Student: The target is a DUF721 domain-containing protein from Bacteroidota.

Target sequence: MRKSNTENIGNLLQDFVRILNIDEKLKETKIISAWEKLVGKRISKATSNIYIRNHILYVHVSSSIVRQELSMVKEDLLMRLNTEQAEGLLDKIVIK

Starting antibody Fv: VH: EVQLQQSGAELVRPGALVKLSCKASGFTFTNEETHWVKQRPEQGLELIGWINPKKGKLIYDPKFQDKASITADTSSNTAYLQLSSLTSEDTAVYYCARPWGIRGLYWGQGTTLTVSS VL: DIKMTQSPSSMSASLGESVTITCKASRDLSNKLSWYQQKPWKSPKTLIYYARILGDGVPSRFSGSGSGQDYSLTISSLESDDTATYYCLQSYSGLYTFGSGTKLELK

In silico complex, binder last:
Amino acid sequence: MRKSNTENIGNLLQDFVRILNIDEKLKETKIISAWEKLVGKRISKATSNIYIRNHILYVHVSSSIVRQELSMVKEDLLMRLNTEQAEGLLDKIVIK
Amino acid sequence: EVQLQQSGAELVRPGALVKLSCKASGFTFTNEETHWVKQRPEQGLELIGWINPKKGKLIYDPKFQDKASITADTSSNTAYLQLSSLTSEDTAVYYCARPWGIRGLYWGQGTTLTVSS
Amino acid sequence: DIKMTQSPSSMSASLGESVTITCKASRDLSNKLSWYQQKPWKSPKTLIYYARILGDGVPSRFSGSGSGQDYSLTISSLESDDTATYYCLQSYSGLYTFGSGTKLELK
């Protein structure tokens, strides 16, 4: 009828780990896809690469002017992304 | 694409009550503020207040605390501005506006309210 | 409460000239100041945000400058399409405050 409690607990733990990993990846995808909505088309077009690694958002830009602009608003970007999309996932933003 | 669609023009009598609407699309309504702004003819812009349904925050400029009531319906992505005890000083265009990422405010088309005896 | 002092209240200028509009805040805004253009019967349109960053589709003849309490909008090489009222807006505090506006007319 029922399996042992040890076997059921092991299955539940595997499901928890799977759900948590999927949830984090979904949050990362939402952050990246929200970039253009956050900064607009001009800055988005100057963005050559954007990714998350170890709770850090890395943004590579092709324009020194845009790099300066993003650096000025870096804290506001972090706050908005964490508040609206990431639920505190990001520790900081690095503009390269 | 983001849009803020406001309800149509209103012509009302003094003492009446009116409820204006602002429907958002392309925004995450529950995660963003909706601001209401008044502009009387030939006058500047005055903030009435704003609501953030997700954070449960509602803030009024003190000048409008007894005049305005701001609400939101997250299921329809619509914010509302209710104005009571209308007088000729309430004759104005009313705008809704929302933060547009870091790019300042995105504005609705405005709703003209005329209070006439 | 943050008081915004915008000047001048109105101005006239000729095509091709450069004009500057100023906003002074009662406290440091940490560059959380934006500039809006409003034409008659139209909604305000974002020109500049975070003191100096150009909005999407805004011509580069518009520029913002300043920091702390003192901010400016400069419009170079004026065109007839620039006839409008211009507003600054502080977004540093939870109660946003507009400047009183500057009506620009071309001669």

Tutor: All structures and binding outcomes here are computed predictions, not measurements.

Student: The first trial is H:Arg103 to Gln, numbering each chain sequentially, with H: for heavy, L: for light and no prefix for the target. What happens?

Tutor: This CDR-H3 arginine hydrogen-bonds to the Lys37 backbone and lies against Val39 and Gly40. The variant is predicted to bind more tightly and becomes the reference, the design that further edits build on and are compared with. Glutamine keeps the bond and the Val39 contact, and shedding positive charge near Lys37 and Lys41 may help.

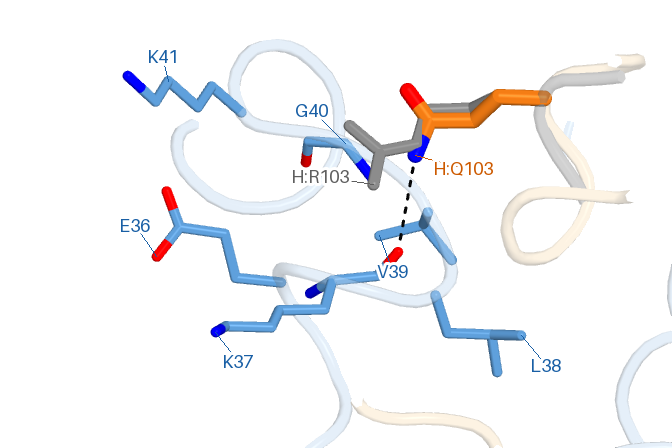
H:Arg103 to Gln beside Lys37, Val39 and Gly40, with the old side chain gray, the new orange and the target blue. The close-ups each come from a single predicted structure, whose polar contacts are dashed; the description keeps to bonds found in a majority of the models.

Student: What about H:Ile102 to Gln with L:Tyr50 to Lys?

Tutor: The isoleucine bonds backbone to backbone with Leu38 and nestles among Leu38, Val39, Val73 and Leu77, while the CDR-L2 tyrosine meets Met72 and Val73. This pair is expected to be a much weaker binder. No reliable pose emerges, plausibly because both edits bring polar groups to hydrophobic surfaces.

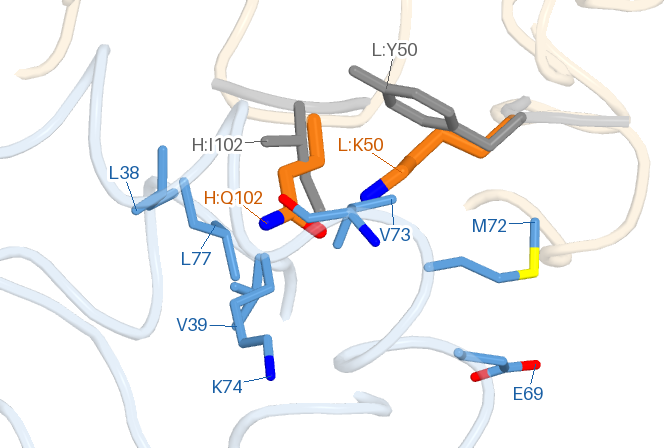
H:Ile102 to Gln and L:Tyr50 to Lys, overlaid on the reference pose near Leu38, Met72 and Val73.

Student: And L:Ile53 to Leu?

Tutor: This CDR-L2 isoleucine rests against Glu69. With leucine, the antibody is predicted to bind more weakly. It reaches Met72 as well, but the pose shifts, suggesting that the different branching fits less comfortably.

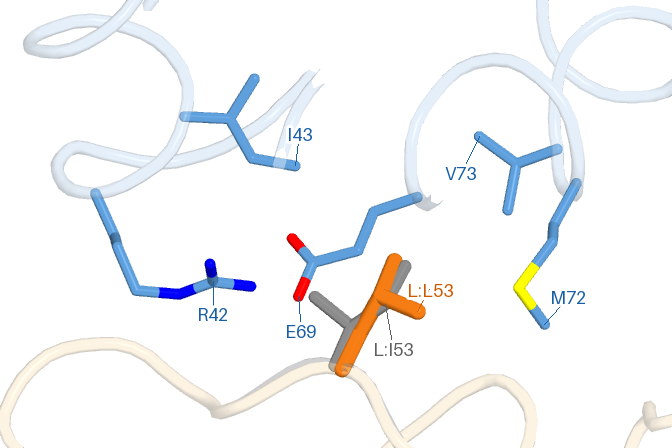
L:Ile53 to Leu near Glu69 and Met72, with the old binder overlaid on the new pose.

Student: How about H:Thr28 to Ile with L:Tyr49 to Arg?

Tutor: The CDR-H1 threonine touches and hydrogen-bonds to Lys37, and the framework tyrosine grazes Val39 and Ile43. A much weaker binder is expected. Isoleucine contacts Ala34 and Lys37 without that bond, arginine only brushes Val39, and H:Ile102 loses its packing against Leu38. The missing bond or added charge may outweigh a new bond from H:Lys54 to the Thr83 backbone.

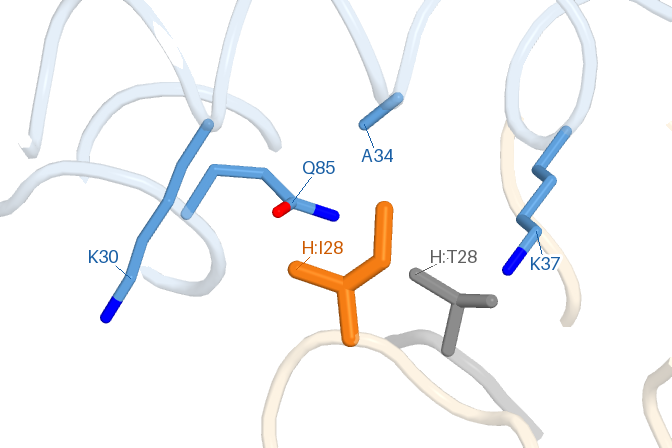
H:Thr28 to Ile beside Ala34 and Lys37.

Student: What do H:Phe29 to Arg and L:Asp56 to Trp do?

Tutor: The phenylalanine contacts Leu38, Glu84 and Gln85. The aspartate sits against Gly40 and Lys41, bonding to the backbone of Lys41 and Arg42. The variant is predicted to bind far more weakly. Its placement is uncertain, but tryptophan probably cannot replace those bonds.

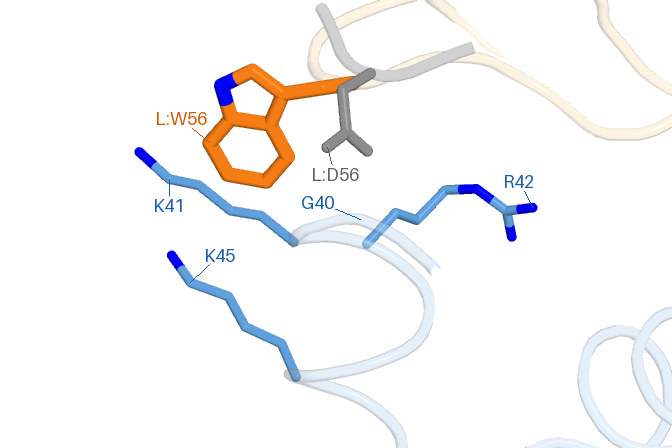
L:Asp56 to Trp beside Gly40, Lys41 and Arg42.

Student: And H:Phe29 to Asn with L:Leu54 to Ile?

Tutor: The phenylalanine lies against Leu38, Glu84 and Gln85, while the leucine just reaches Arg42. This design is expected to be a stronger binder and becomes the reference. Asparagine makes no lasting contact, but H:Phe29's contacts may be offset on the light chain: L:Ile54 packs against Arg42 and bonds to it through its own backbone, and L:Ile53 gains Met72. Either edit could be responsible.

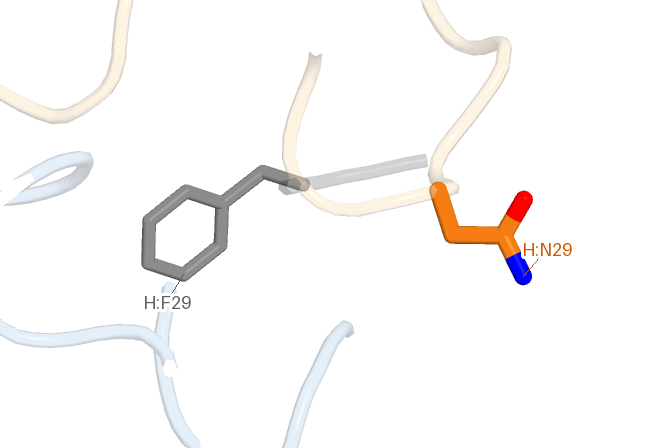
H:Phe29 to Asn, with the old binder overlaid on the new pose and no target residue near enough to draw.

Student: What follows from H:Phe27 to Gly with H:Ile102 to Asn?

Tutor: The phenylalanine has no stable target contact, whereas the isoleucine bonds to Leu38 and touches Val39, Val73 and Leu77. The pair is predicted to bind much more weakly, with no dependable pose. Asparagine may suit that hydrophobic patch poorly, and glycine may loosen CDR-H1.

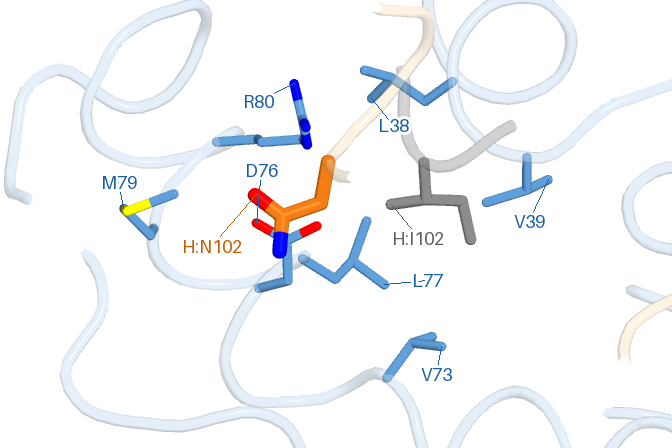
H:Ile102 to Asn, overlaid on the reference pose near Val39, Val73 and Leu77.

Student: And H:Thr28 to Ser with L:Ile53 to Tyr?

Tutor: The threonine now touches Lys37 and bonds to Glu84, and the isoleucine lies against Glu69 and Met72. The result is expected to be a far weaker binder. The pose is unresolved, so crowding by the tyrosine ring is only a guess.

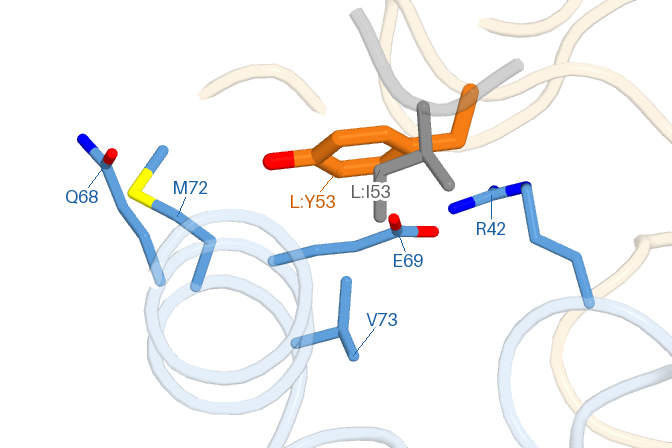
L:Ile53 to Tyr near Glu69 and Met72.

Student: What about L:Tyr49 to Met with L:Asp56 to Asn?

Tutor: The tyrosine skims Val39 and Ile43, and the aspartate holds the backbone of Lys41 and Arg42. This variant is predicted to bind much more weakly. Asparagine keeps both bonds, but methionine finds no steady contact, H:Gly26 loses its bond to Lys37, and L:Ile53 leaves Met72. Losing the ring, or the negative charge beside two basic residues, could matter.

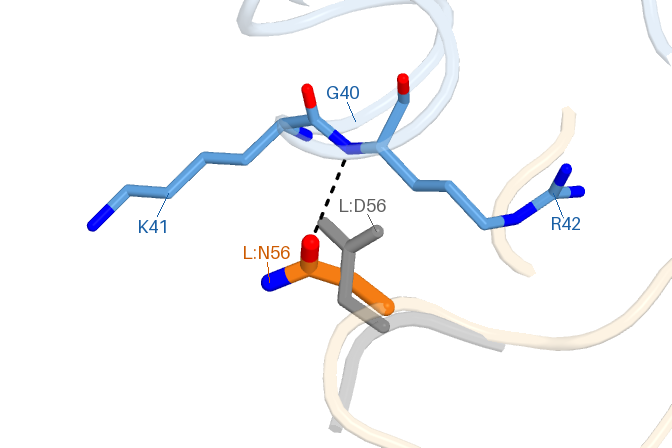
L:Asp56 to Asn beside Gly40, Lys41 and Arg42.

Student: And H:Thr30 to Lys?

Tutor: The threonine lightly touches Glu84. A weaker binder is expected. Lysine forms no lasting contact despite the nearby acid, and the contacts offer little explanation.

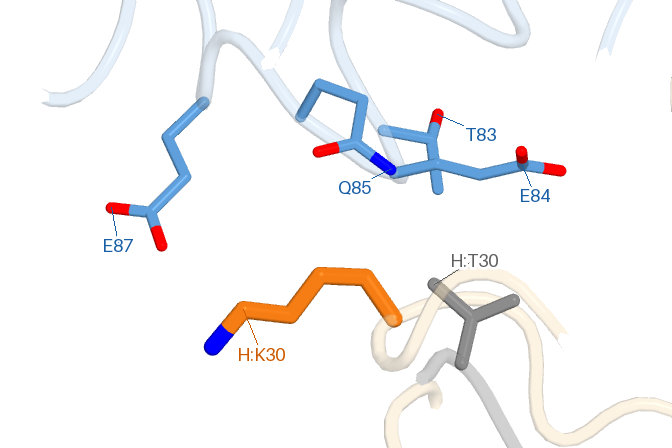
H:Thr30 to Lys near Glu84 and Glu87.

Student: How do H:Gly101 to Thr and L:Ile54 to Arg fare?

Tutor: The glycine's backbone bonds to Arg80, and the isoleucine touches and bonds to Arg42. The pair is predicted to bind about as tightly, so the reference stays. Threonine keeps the Arg80 bond and adds Leu38, while arginine puts like charge near Arg42. Several hydrogen bonds rearrange elsewhere, so gains and losses may cancel.

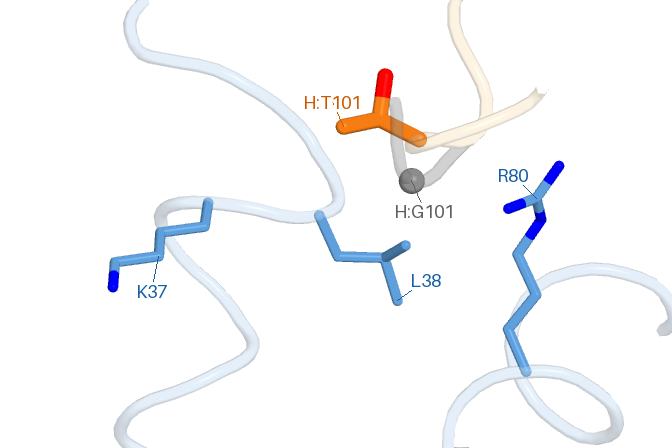
H:Gly101 to Thr near Leu38 and Arg80.

Student: What about H:Gly101 to Pro?

Tutor: Again the glycine starts with its bond to Arg80. With proline, the design is expected to be a much weaker binder. The ring contacts Leu38 and Arg80, but that bond disappears, as does the one from H:Ile102 to Leu38. Proline probably distorts the loop, and a new salt bridge from L:Lys32 to Asp76 does not compensate.

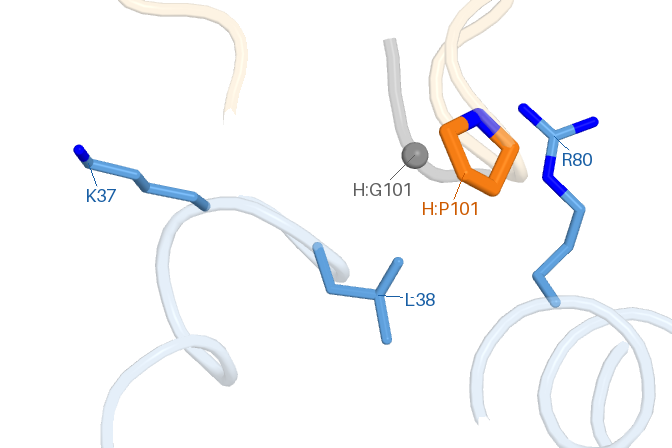
H:Gly101 to Pro near Leu38 and Arg80.

Student: And L:Ile53 to Pro?

Tutor: The isoleucine contacts Glu69 and Met72. This variant is predicted to bind far more weakly. Proline keeps both contacts, yet H:Gly26 and H:Gln103 lose their bonds to Lys37. A constrained CDR-L2 may change how the whole antibody sits.

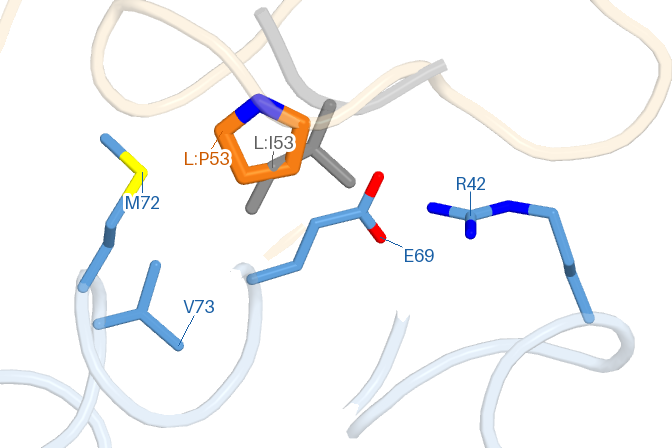
L:Ile53 to Pro beside Glu69 and Met72.

Student: What happens with H:Ile102 to Tyr and L:Ile53 to Thr?

Tutor: The first isoleucine sits among Val39, Val73 and Leu77, the second against Glu69 and Met72. A far weaker binder is expected, and no trustworthy pose appears. Tyrosine may be too bulky, and threonine offers less hydrophobic surface.

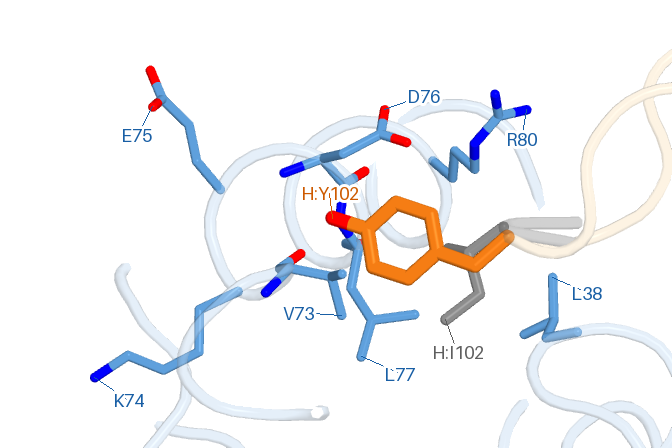
H:Ile102 to Tyr, overlaid on the reference pose near Leu38, Val73 and Leu77.

Student: And H:Thr34 to Asn with H:Trp100 to Leu?

Tutor: The threonine has no regular target contact, and the tryptophan only brushes Lys37 and Leu38. This design is predicted to bind more tightly and becomes the reference. Both replacements contact as little as before. Elsewhere, H:Thr28 gains Ala34 and H:Lys54 bonds to the Thr83 backbone, while L:Ile54 loses its bond to Arg42. The benefit seems indirect and cannot be assigned to either edit.

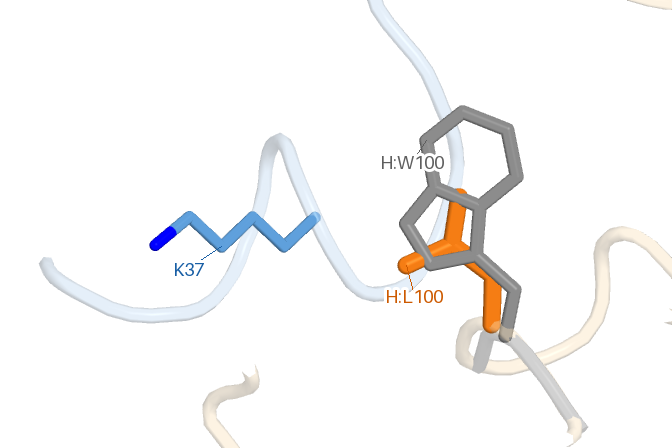
H:Trp100 to Leu near Lys37.

Student: What about H:Gly101 to Thr with L:Ile53 to Leu?

Tutor: The glycine bonds to Arg80, and the isoleucine meets Glu69 and Met72. The combination is expected to be a much weaker binder. Those contacts survive and others appear, including a salt bridge from L:Asp56 to Arg42. However, the heavy chain loses bonds to Lys37 and Thr83 and packing against Ala34, which may cost more.

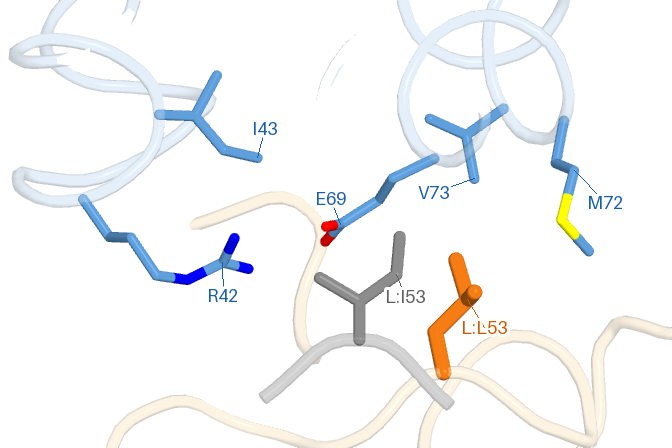
L:Ile53 to Leu near Arg42, Glu69 and Met72.

Student: And H:Glu32 to Gln with H:Ile102 to Trp?

Tutor: The glutamate forms a salt bridge with Arg80, and the isoleucine bonds to Leu38 and touches Val39, Val73 and Leu77. The pair is predicted to bind far more weakly. Tryptophan keeps the backbone bond and reaches Arg80 and Leu81 but leaves Val73. The salt bridge and several other CDR-H1 contacts vanish, so lost charge, added bulk or both may be responsible.

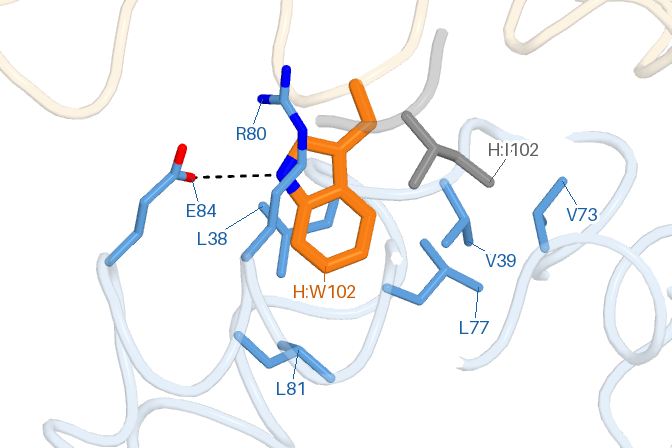
H:Ile102 to Trp among Leu38, Val39, Leu77, Arg80 and Leu81.

Student: Which design is best overall?

Tutor: The one carrying H:Arg103 to Gln, H:Phe29 to Asn, L:Leu54 to Ile, H:Thr34 to Asn and H:Trp100 to Leu. It is predicted to bind much more tightly than the start, with a confidently modelled interface.

Its sequence: VH: EVQLQQSGAELVRPGALVKLSCKASGFTNTNEENHWVKQRPEQGLELIGWINPKKGKLIYDPKFQDKASITADTSSNTAYLQLSSLTSEDTAVYYCARPLGIQGLYWGQGTTLTVSS VL: DIKMTQSPSSMSASLGESVTITCKASRDLSNKLSWYQQKPWKSPKTLIYYARIIGDGVPSRFSGSGSGQDYSLTISSLESDDTATYYCLQSYSGLYTFGSGTKLELK

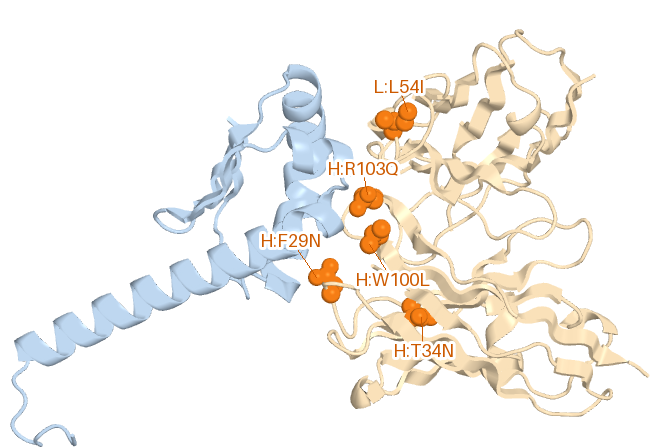
The final complex, with the target pale blue, the binder pale orange and the changed side chains as orange spheres.

Student: What does this target want from a binder?

Tutor: The predictions favor a medium-sized hydrophobic side chain, as in H:Ile102, against Val39, Val73 and Leu77, with a CDR-H3 backbone free to bond to Leu38 and Arg80. Beside Lys37, they prefer neutral H:Gln103 to arginine. Along Glu69, Met72 and Val73, they favor L:Ile53 over leucine or proline, alongside aromatic L:Tyr50.

The favored design also keeps acids near basic target residues: H:Glu32 at Arg80 and L:Asp56 at Lys41 and Arg42. Evidence for these acids, L:Tyr50 and H:Ile102 comes only from paired edits. With that caution, the predictions argue against neutralizing the acids or making H:Ile102 polar or aromatic. Single edits also argue against proline in place of H:Gly101 and lysine in place of H:Thr30.